# Substitutions in a nanobody against an archaeal Sm domain-containing protein

The target is an Sm domain-containing protein from Archaea.

Target sequence: MEPSRKPLNVLSRSVNSYIIIKLKDGLEYRGVMTQCDGYMNIVLEGATEYLDGQPSTNYGNVFIRGNNILYIILDAKRQVPP

Starting nanobody, numbered sequentially along the chain: EVQLVESGGGLVQPGGSLTLSCAASGFTFSTRTMAWYRQAPGKKRELVAGITSSGGTFYMDSVKGRFTISRDNAKNSVYLQMNSLRAEDTAVYYCATNGRSGIILLNSGAYGLWGQGTLVTVSS

The two are predicted to dock like this:
């Protein structure tokens, strides 16, 4: 069964932009989305982990399976990493 | 006390199949992302497949459709079913984890616990 196309249109227009992804386990990942697919599987570049608004670890390139995502914020403000 | 132990490697002909197993002990297995890496002679370790604690999977392109990662939390084990094996799949295969549950790290340097590896040789 194919996923809904409306959220995928918004998501695909945000490729190469800074986004915030909240996972079901309570962790957040913030980084530049370089890839997404029709099942909301996402690759982030420069992904930094956050818990309760506090940064912890930059994991670099990460793959996030859509089924682990609670929500995505697409218009997040970004500070350029060094 | 904390360890990952791979098994199931061996010599197989092209087109054959193998199942690799990785038994975990000394940590809470059910909450951790697990991954299989491989290292061919003269090459860097590369991610083969990963599986999140909730069952989300990732595969490198060259194995997609041929390899299947799975986990059994009751047995503290992760598996790699390898079908349609090719000479290029010859490598030492390693089981790894990084303490995260919902992401698969694409860079090998972020993994802190590794098994000793199991050799898979695909040859006529």

All structures and effects on binding described here are computed predictions, not laboratory measurements.

## Ile103Asp

Binder Ile103, in the CDR3 loop, rests against target Tyr29, Tyr59 and Ile64. Introducing Ile103Asp sharply lowers the predicted affinity, so the parent sequence, meaning the best design so far, stays unchanged. The candidate cannot be placed reliably on the target. A likely reason is that a carboxylate is costly to remove from water and gains little among largely nonpolar neighbors.

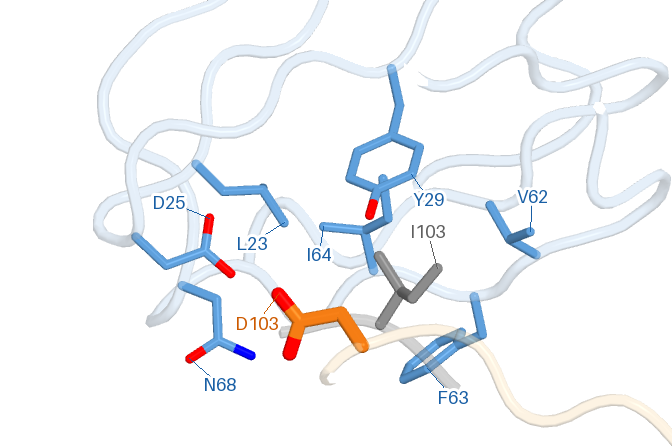
Ile103Asp is laid onto the parent's pose, with the old side chain in gray, the new one in orange, and target residues including Tyr29, Val62 and Ile64 in blue. Each close-up shows one of several predicted models, with close polar atoms joined by dashes; the text counts only contacts that most of the models share.

## Leu105Glu

Binder Leu105, also in CDR3, lies against target Tyr59. The predicted consequence of Leu105Glu for complex formation is a large loss, and leucine stays. No dependable binding geometry emerges, perhaps because a negative charge is poorly accommodated beside the aromatic ring.

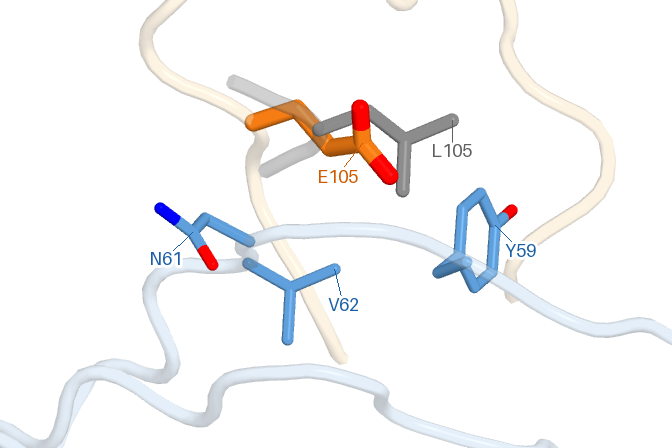
Leu105Glu is shown with target Tyr59, Asn61 and Val62.

## Ser101Tyr

Ser101 in CDR3 only grazes target Asp25. With Ser101Tyr in place, the binder is predicted to fall far short of the parent sequence, which is kept. The modelled complex is uncertain, and the serine's faint contact does not explain the loss. A bulky, rigid ring may not fit this part of the loop.

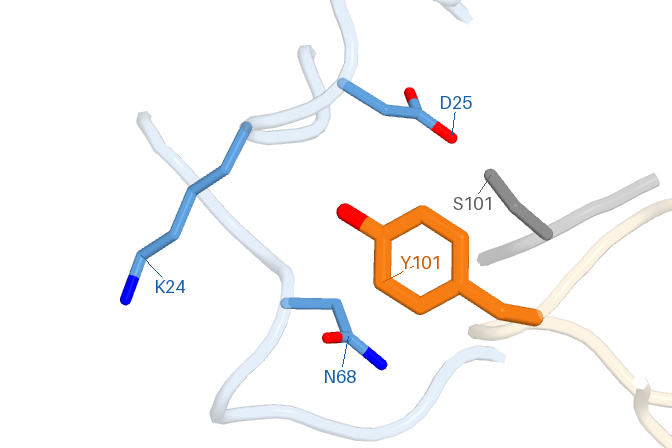
Ser101Tyr is shown with target Lys24, Asp25 and Asn68.

## Ile103Tyr

Ile103Tyr puts an aromatic ring where the binder's isoleucine meets target Tyr29, Tyr59 and Ile64. Computationally, this candidate binds much less favorably than the parent sequence and is set aside. Its position on the target is unresolved. Aromatic neighbors might seem to invite another ring, but the site probably prefers a more compact shape.

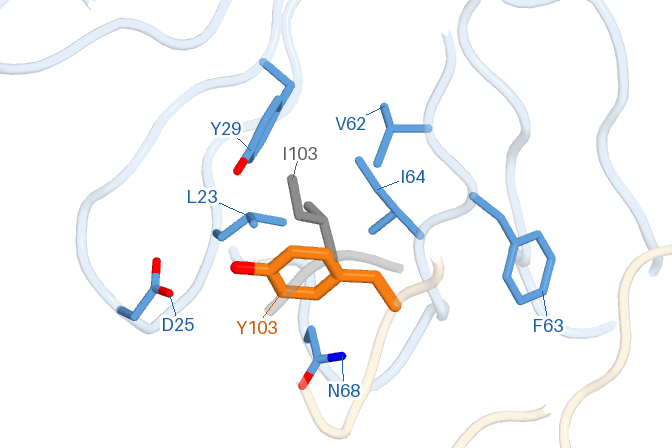
Ile103Tyr appears among target residues including Leu23, Tyr29 and Ile64.

## Leu106Asn

Leu106 in CDR3 contacts target Val43, Asn61, Val62 and Phe63, and its backbone hydrogen-bonds to that of Asn61. The binder with Leu106Asn is expected to bind far less avidly than the parent sequence, so leucine remains. No trustworthy arrangement is found. Asparagine is close to leucine in size, which suggests that its polar amide is the difficulty on this hydrophobic patch.

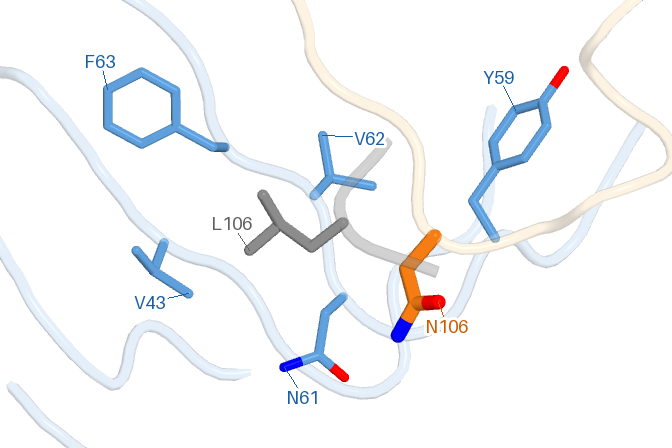
Leu106Asn is shown with target Val43, Asn61, Val62 and Phe63.

## Ile103Asn

Ile103Asn offers target Tyr29, Tyr59 and Ile64 a neutral amide in place of the binder's hydrocarbon side chain. Introducing it greatly reduces predicted affinity, and the parent sequence stands. The complex is again poorly defined. Since asparagine fares badly without carrying a charge, the position appears to need nonpolar character as well as a suitable size.

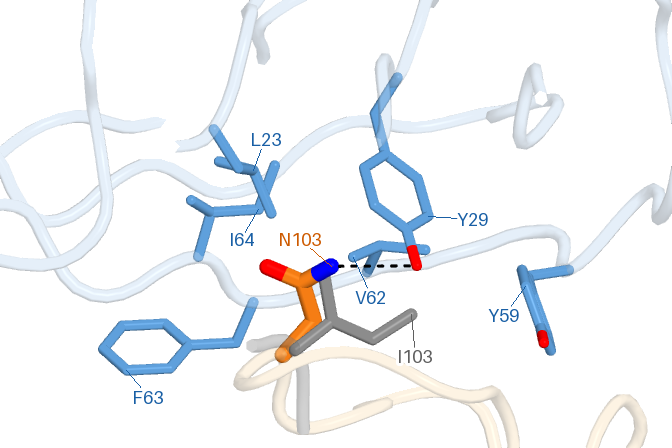
Ile103Asn appears with target Tyr29, Tyr59, Val62 and Ile64.

## Ile103Trp and Leu106Trp

This candidate enlarges two CDR3 residues: Ile103, which touches target Tyr29, Tyr59 and Ile64, and Leu106, which touches target Val43 and Asn61 through Phe63. The computed effect of Ile103Trp with Leu106Trp on complex formation is a heavy loss, and neither is kept. The binder has no convincing placement. Two indole rings may overcrowd the interface, although their separate contributions cannot be read from this pair.

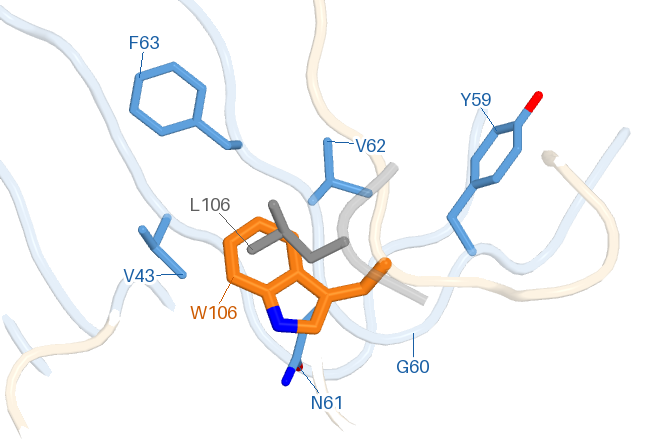
Leu106Trp is shown with target Val43, Asn61 and Phe63.

## Phe58Glu

Binder Phe58, in CDR2, leans on target Phe63. With Phe58Glu in place, the binder underperforms the parent sequence in the prediction, and the substitution is dropped. Its new contacts cannot be assigned with confidence. Glutamate presumably gives up useful packing between two aromatic side chains.

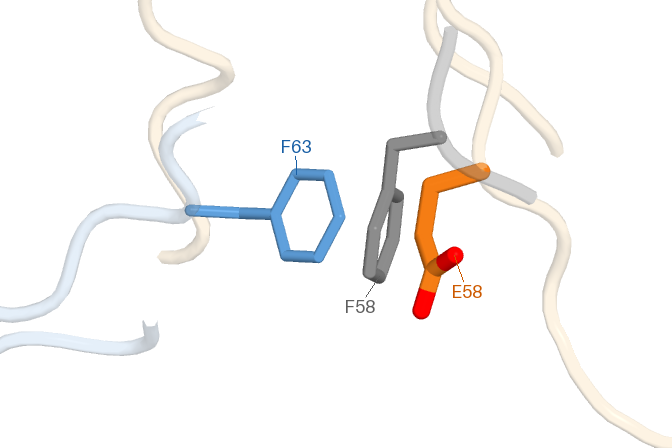
Phe58Glu is shown beside target Phe63.

## Asn107Asp

Asn107 in CDR3 brushes target Tyr59, Gly60 and Asn61. Computationally, the binder carrying Asn107Asp binds more favorably than the parent sequence and takes its place. Asp107 sits against target Asn61 and hydrogen-bonds to both its backbone and its side chain. Aspartate keeps nearly the same shape but offers two acceptor oxygens, which probably suit the donors on Asn61.

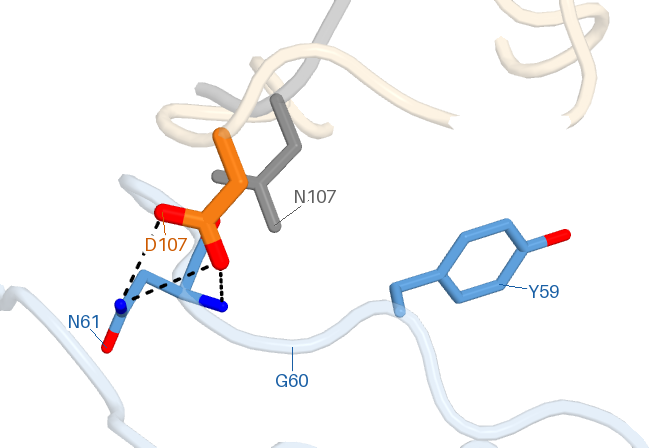
Asn107Asp appears with target Tyr59, Gly60 and Asn61.

## Ile103Trp

Ile103Trp is now made alone, in the parent carrying Asp107, replacing the side chain that meets target Tyr29, Tyr59 and Ile64. This candidate is expected to bind less avidly than the parent sequence, so isoleucine stays. Trp103 retains those neighbors, adds target Val62 and hydrogen-bonds to Tyr29. The contacts alone do not explain the decline, but fitting the large ring may cost more than they return.

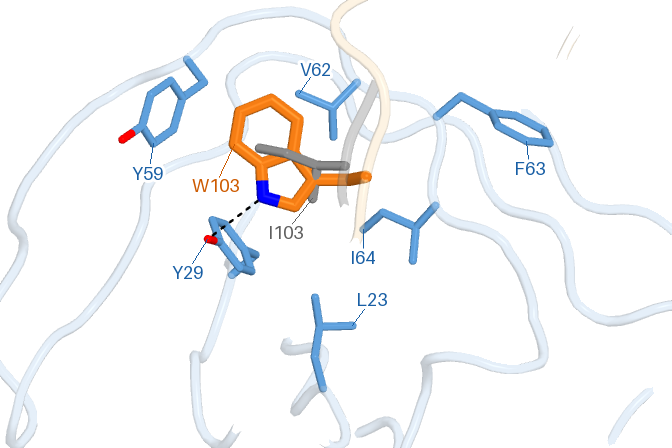
Ile103Trp is shown with target Tyr29, Tyr59, Val62 and Ile64.

## Ser54Asp and Phe58Tyr

In the parent's CDR2, Ser54 lightly touches target Asn67 and Asn68, while Phe58 lies against target Phe63. Introducing Ser54Asp and Phe58Tyr raises the predicted affinity, and both are carried forward. Tyr58 preserves the aromatic contact, and Asp54 just reaches target Arg65 and Asn68. A negative charge near arginine may help, but neither substitution is tested alone, so the credit belongs to the pair.

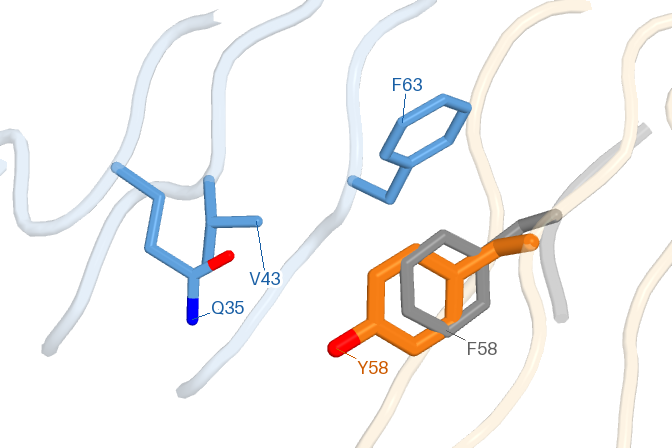
Phe58Tyr is shown with target Gln35, Val43 and Phe63.

## Leu105Pro

Binder Leu105 now contacts target Tyr59 and Val62. For complex formation, the predicted result of Leu105Pro is a gain, and proline joins the parent sequence. Pro105 only skims target Tyr59, Asn61 and Val62, but binder Ile103 gains packing against target Tyr59 and Ile64. Proline restricts the backbone and may hold CDR3 in a shape that seats its neighbors better. The earlier loss with glutamate therefore seems to reflect charge more than missing leucine contacts.

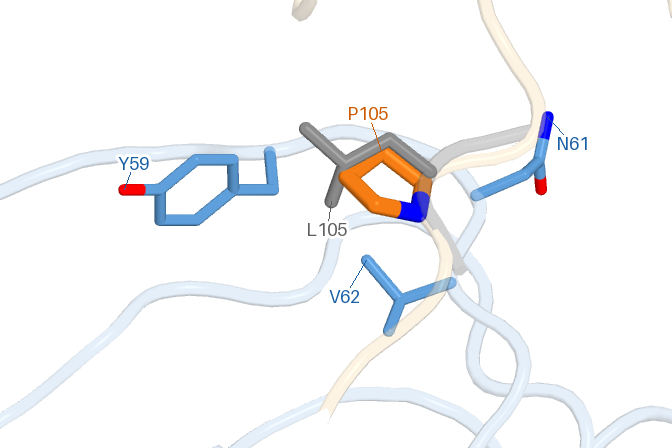
Leu105Pro appears with target Tyr59, Asn61 and Val62.

## Ile104Trp

Ile104 in CDR3 presses against target Phe63, and their backbones are hydrogen-bonded. With Ile104Trp in place, the binder is predicted to perform far worse than the parent sequence, which is retained. No reliable complex is obtained. The indole may be too bulky to let the two backbones approach and pair.

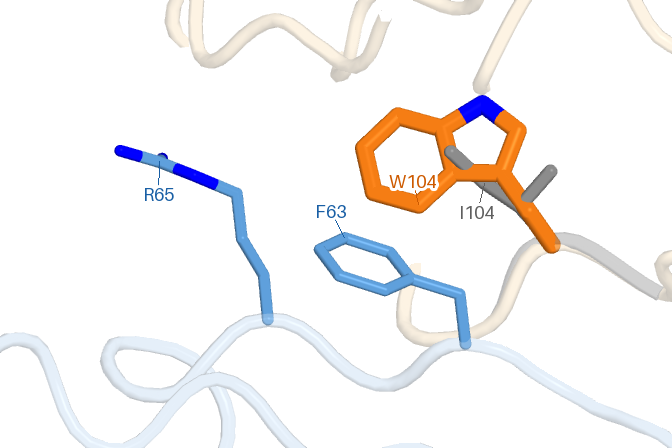
Ile104Trp is shown with target Phe63 and Arg65.

## Gly102Leu

Gly102 in CDR3 hydrogen-bonds through its backbone to target Asn68. Computationally, the binder carrying Gly102Leu compares favorably with the parent sequence and becomes the new parent. In place of that hydrogen bond, Leu102 nestles against target Lys24, Asp25 and Asn68. It probably fills space that glycine leaves empty, since even polar residues offer carbon atoms for packing.

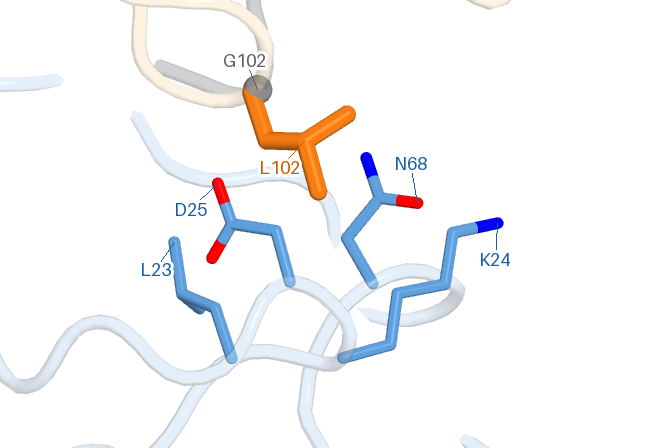
Gly102Leu appears with target Leu23, Lys24, Asp25 and Asn68.

## Leu102Ile and Ile103Thr

Binder Leu102 touches target Lys24, Asp25 and Asn68, while binder Ile103 touches target Tyr29, Tyr59, Val62 and Ile64. With Leu102Ile and Ile103Thr, the candidate is expected to bind far less avidly than the parent sequence, and it is discarded.

Ile102 trades target Lys24 for Leu23. Thr103 hydrogen-bonds to Tyr29 and still contacts it and Val62, but loses Tyr59 and Ile64. Elsewhere, binder Arg100 gains a hydrogen bond and Pro105 gains packing with target Tyr59, while binder Asp107 loses a hydrogen bond to target Asn61. Reduced nonpolar packing at 103 would fit the other results there, though Ile102 may also contribute.

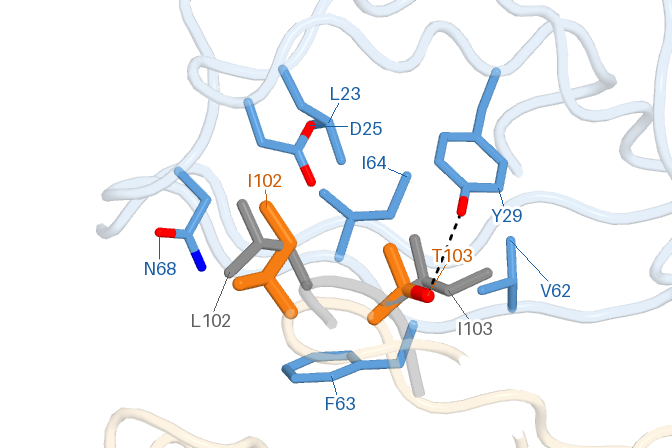
Leu102Ile and Ile103Thr are shown with target Leu23, Asp25, Tyr29, Val62 and Ile64.

## Ser101Lys and Leu102Trp

Binder Ser101 makes a glancing contact with target Asp25, and binder Leu102 rests on target Lys24, Asp25 and Asn68. Introducing Ser101Lys and Leu102Trp leaves predicted affinity about the same, so the parent sequence is kept. Lys101 lies against Asp25, and Trp102 adds target Leu23 to leucine's contacts. However, binder Arg100 loses packing with target Tyr59, as does binder Leu106 with target Val43 and Phe63. Gains in one part of the loop may be offset by losses in another.

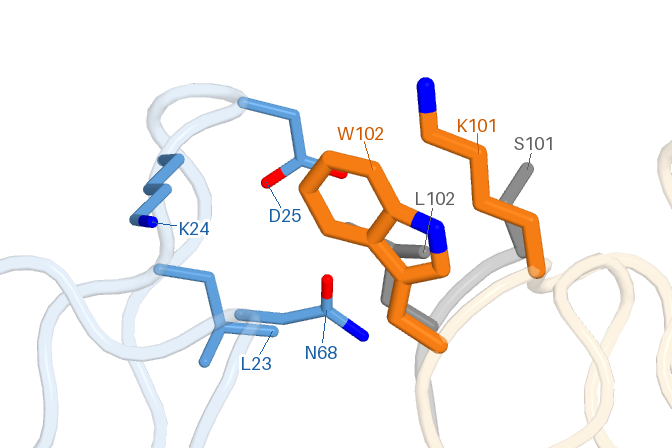
Ser101Lys and Leu102Trp appear with target Leu23, Lys24, Asp25 and Asn68.

## The design with Ser54Asp, Phe58Tyr, Gly102Leu, Leu105Pro and Asn107Asp

The best candidate overall carries these five substitutions. Its predicted binding is far better than that of the starting nanobody, and its interface is modelled with confidence.

Final sequence: EVQLVESGGGLVQPGGSLTLSCAASGFTFSTRTMAWYRQAPGKKRELVAGITSDGGTYYMDSVKGRFTISRDNAKNSVYLQMNSLRAEDTAVYYCATNGRSLIIPLDSGAYGLWGQGTLVTVSS

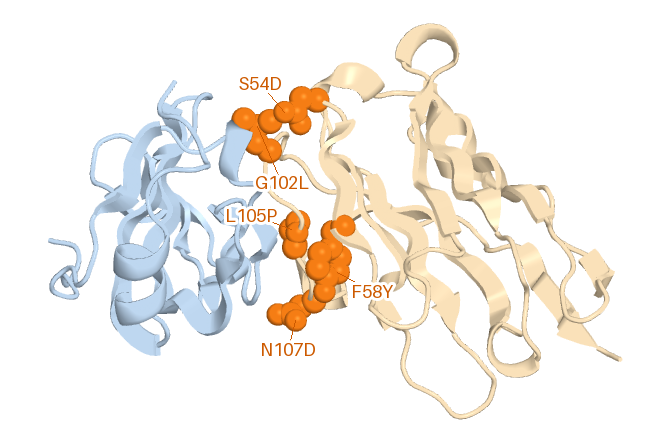
The whole final complex shows the target in pale blue and the binder in pale orange, with side chains that differ from the start as orange spheres.

## What this target wants from a binder

The predictions favor a CDR3 that runs along a target strand, with the backbones of binder Ile104 and Leu106 hydrogen-bonded to those of target Phe63 and Asn61. Medium-sized aliphatic side chains support this pairing. Binder Ile103 sits among target Tyr29, Tyr59, Val62 and Ile64, while Ile104 and Leu106 cover target Phe63. Leucine is preferred to glycine at binder position 102, and proline to leucine at 105, the latter perhaps for loop shape. In CDR2, an aromatic residue at 58 adds further contact with target Phe63.

Around this core, the favored design places charges beside polar partners. Binder Asp107 hydrogen-bonds to target Asn61. Binder Arg100 forms a salt bridge with target Glu49, and in the final model binder Asp54 forms one with target Lys24 and hydrogen-bonds to Asn68, although neither bridge is tested in isolation.

The predictions disfavor polar replacements at binder positions 103 and 106, glutamate at 58 and 105, and the large aromatic residues tried at 101, 103 and 104. Extra contacts from a bigger side chain seem to help only when the rest of the loop stays seated.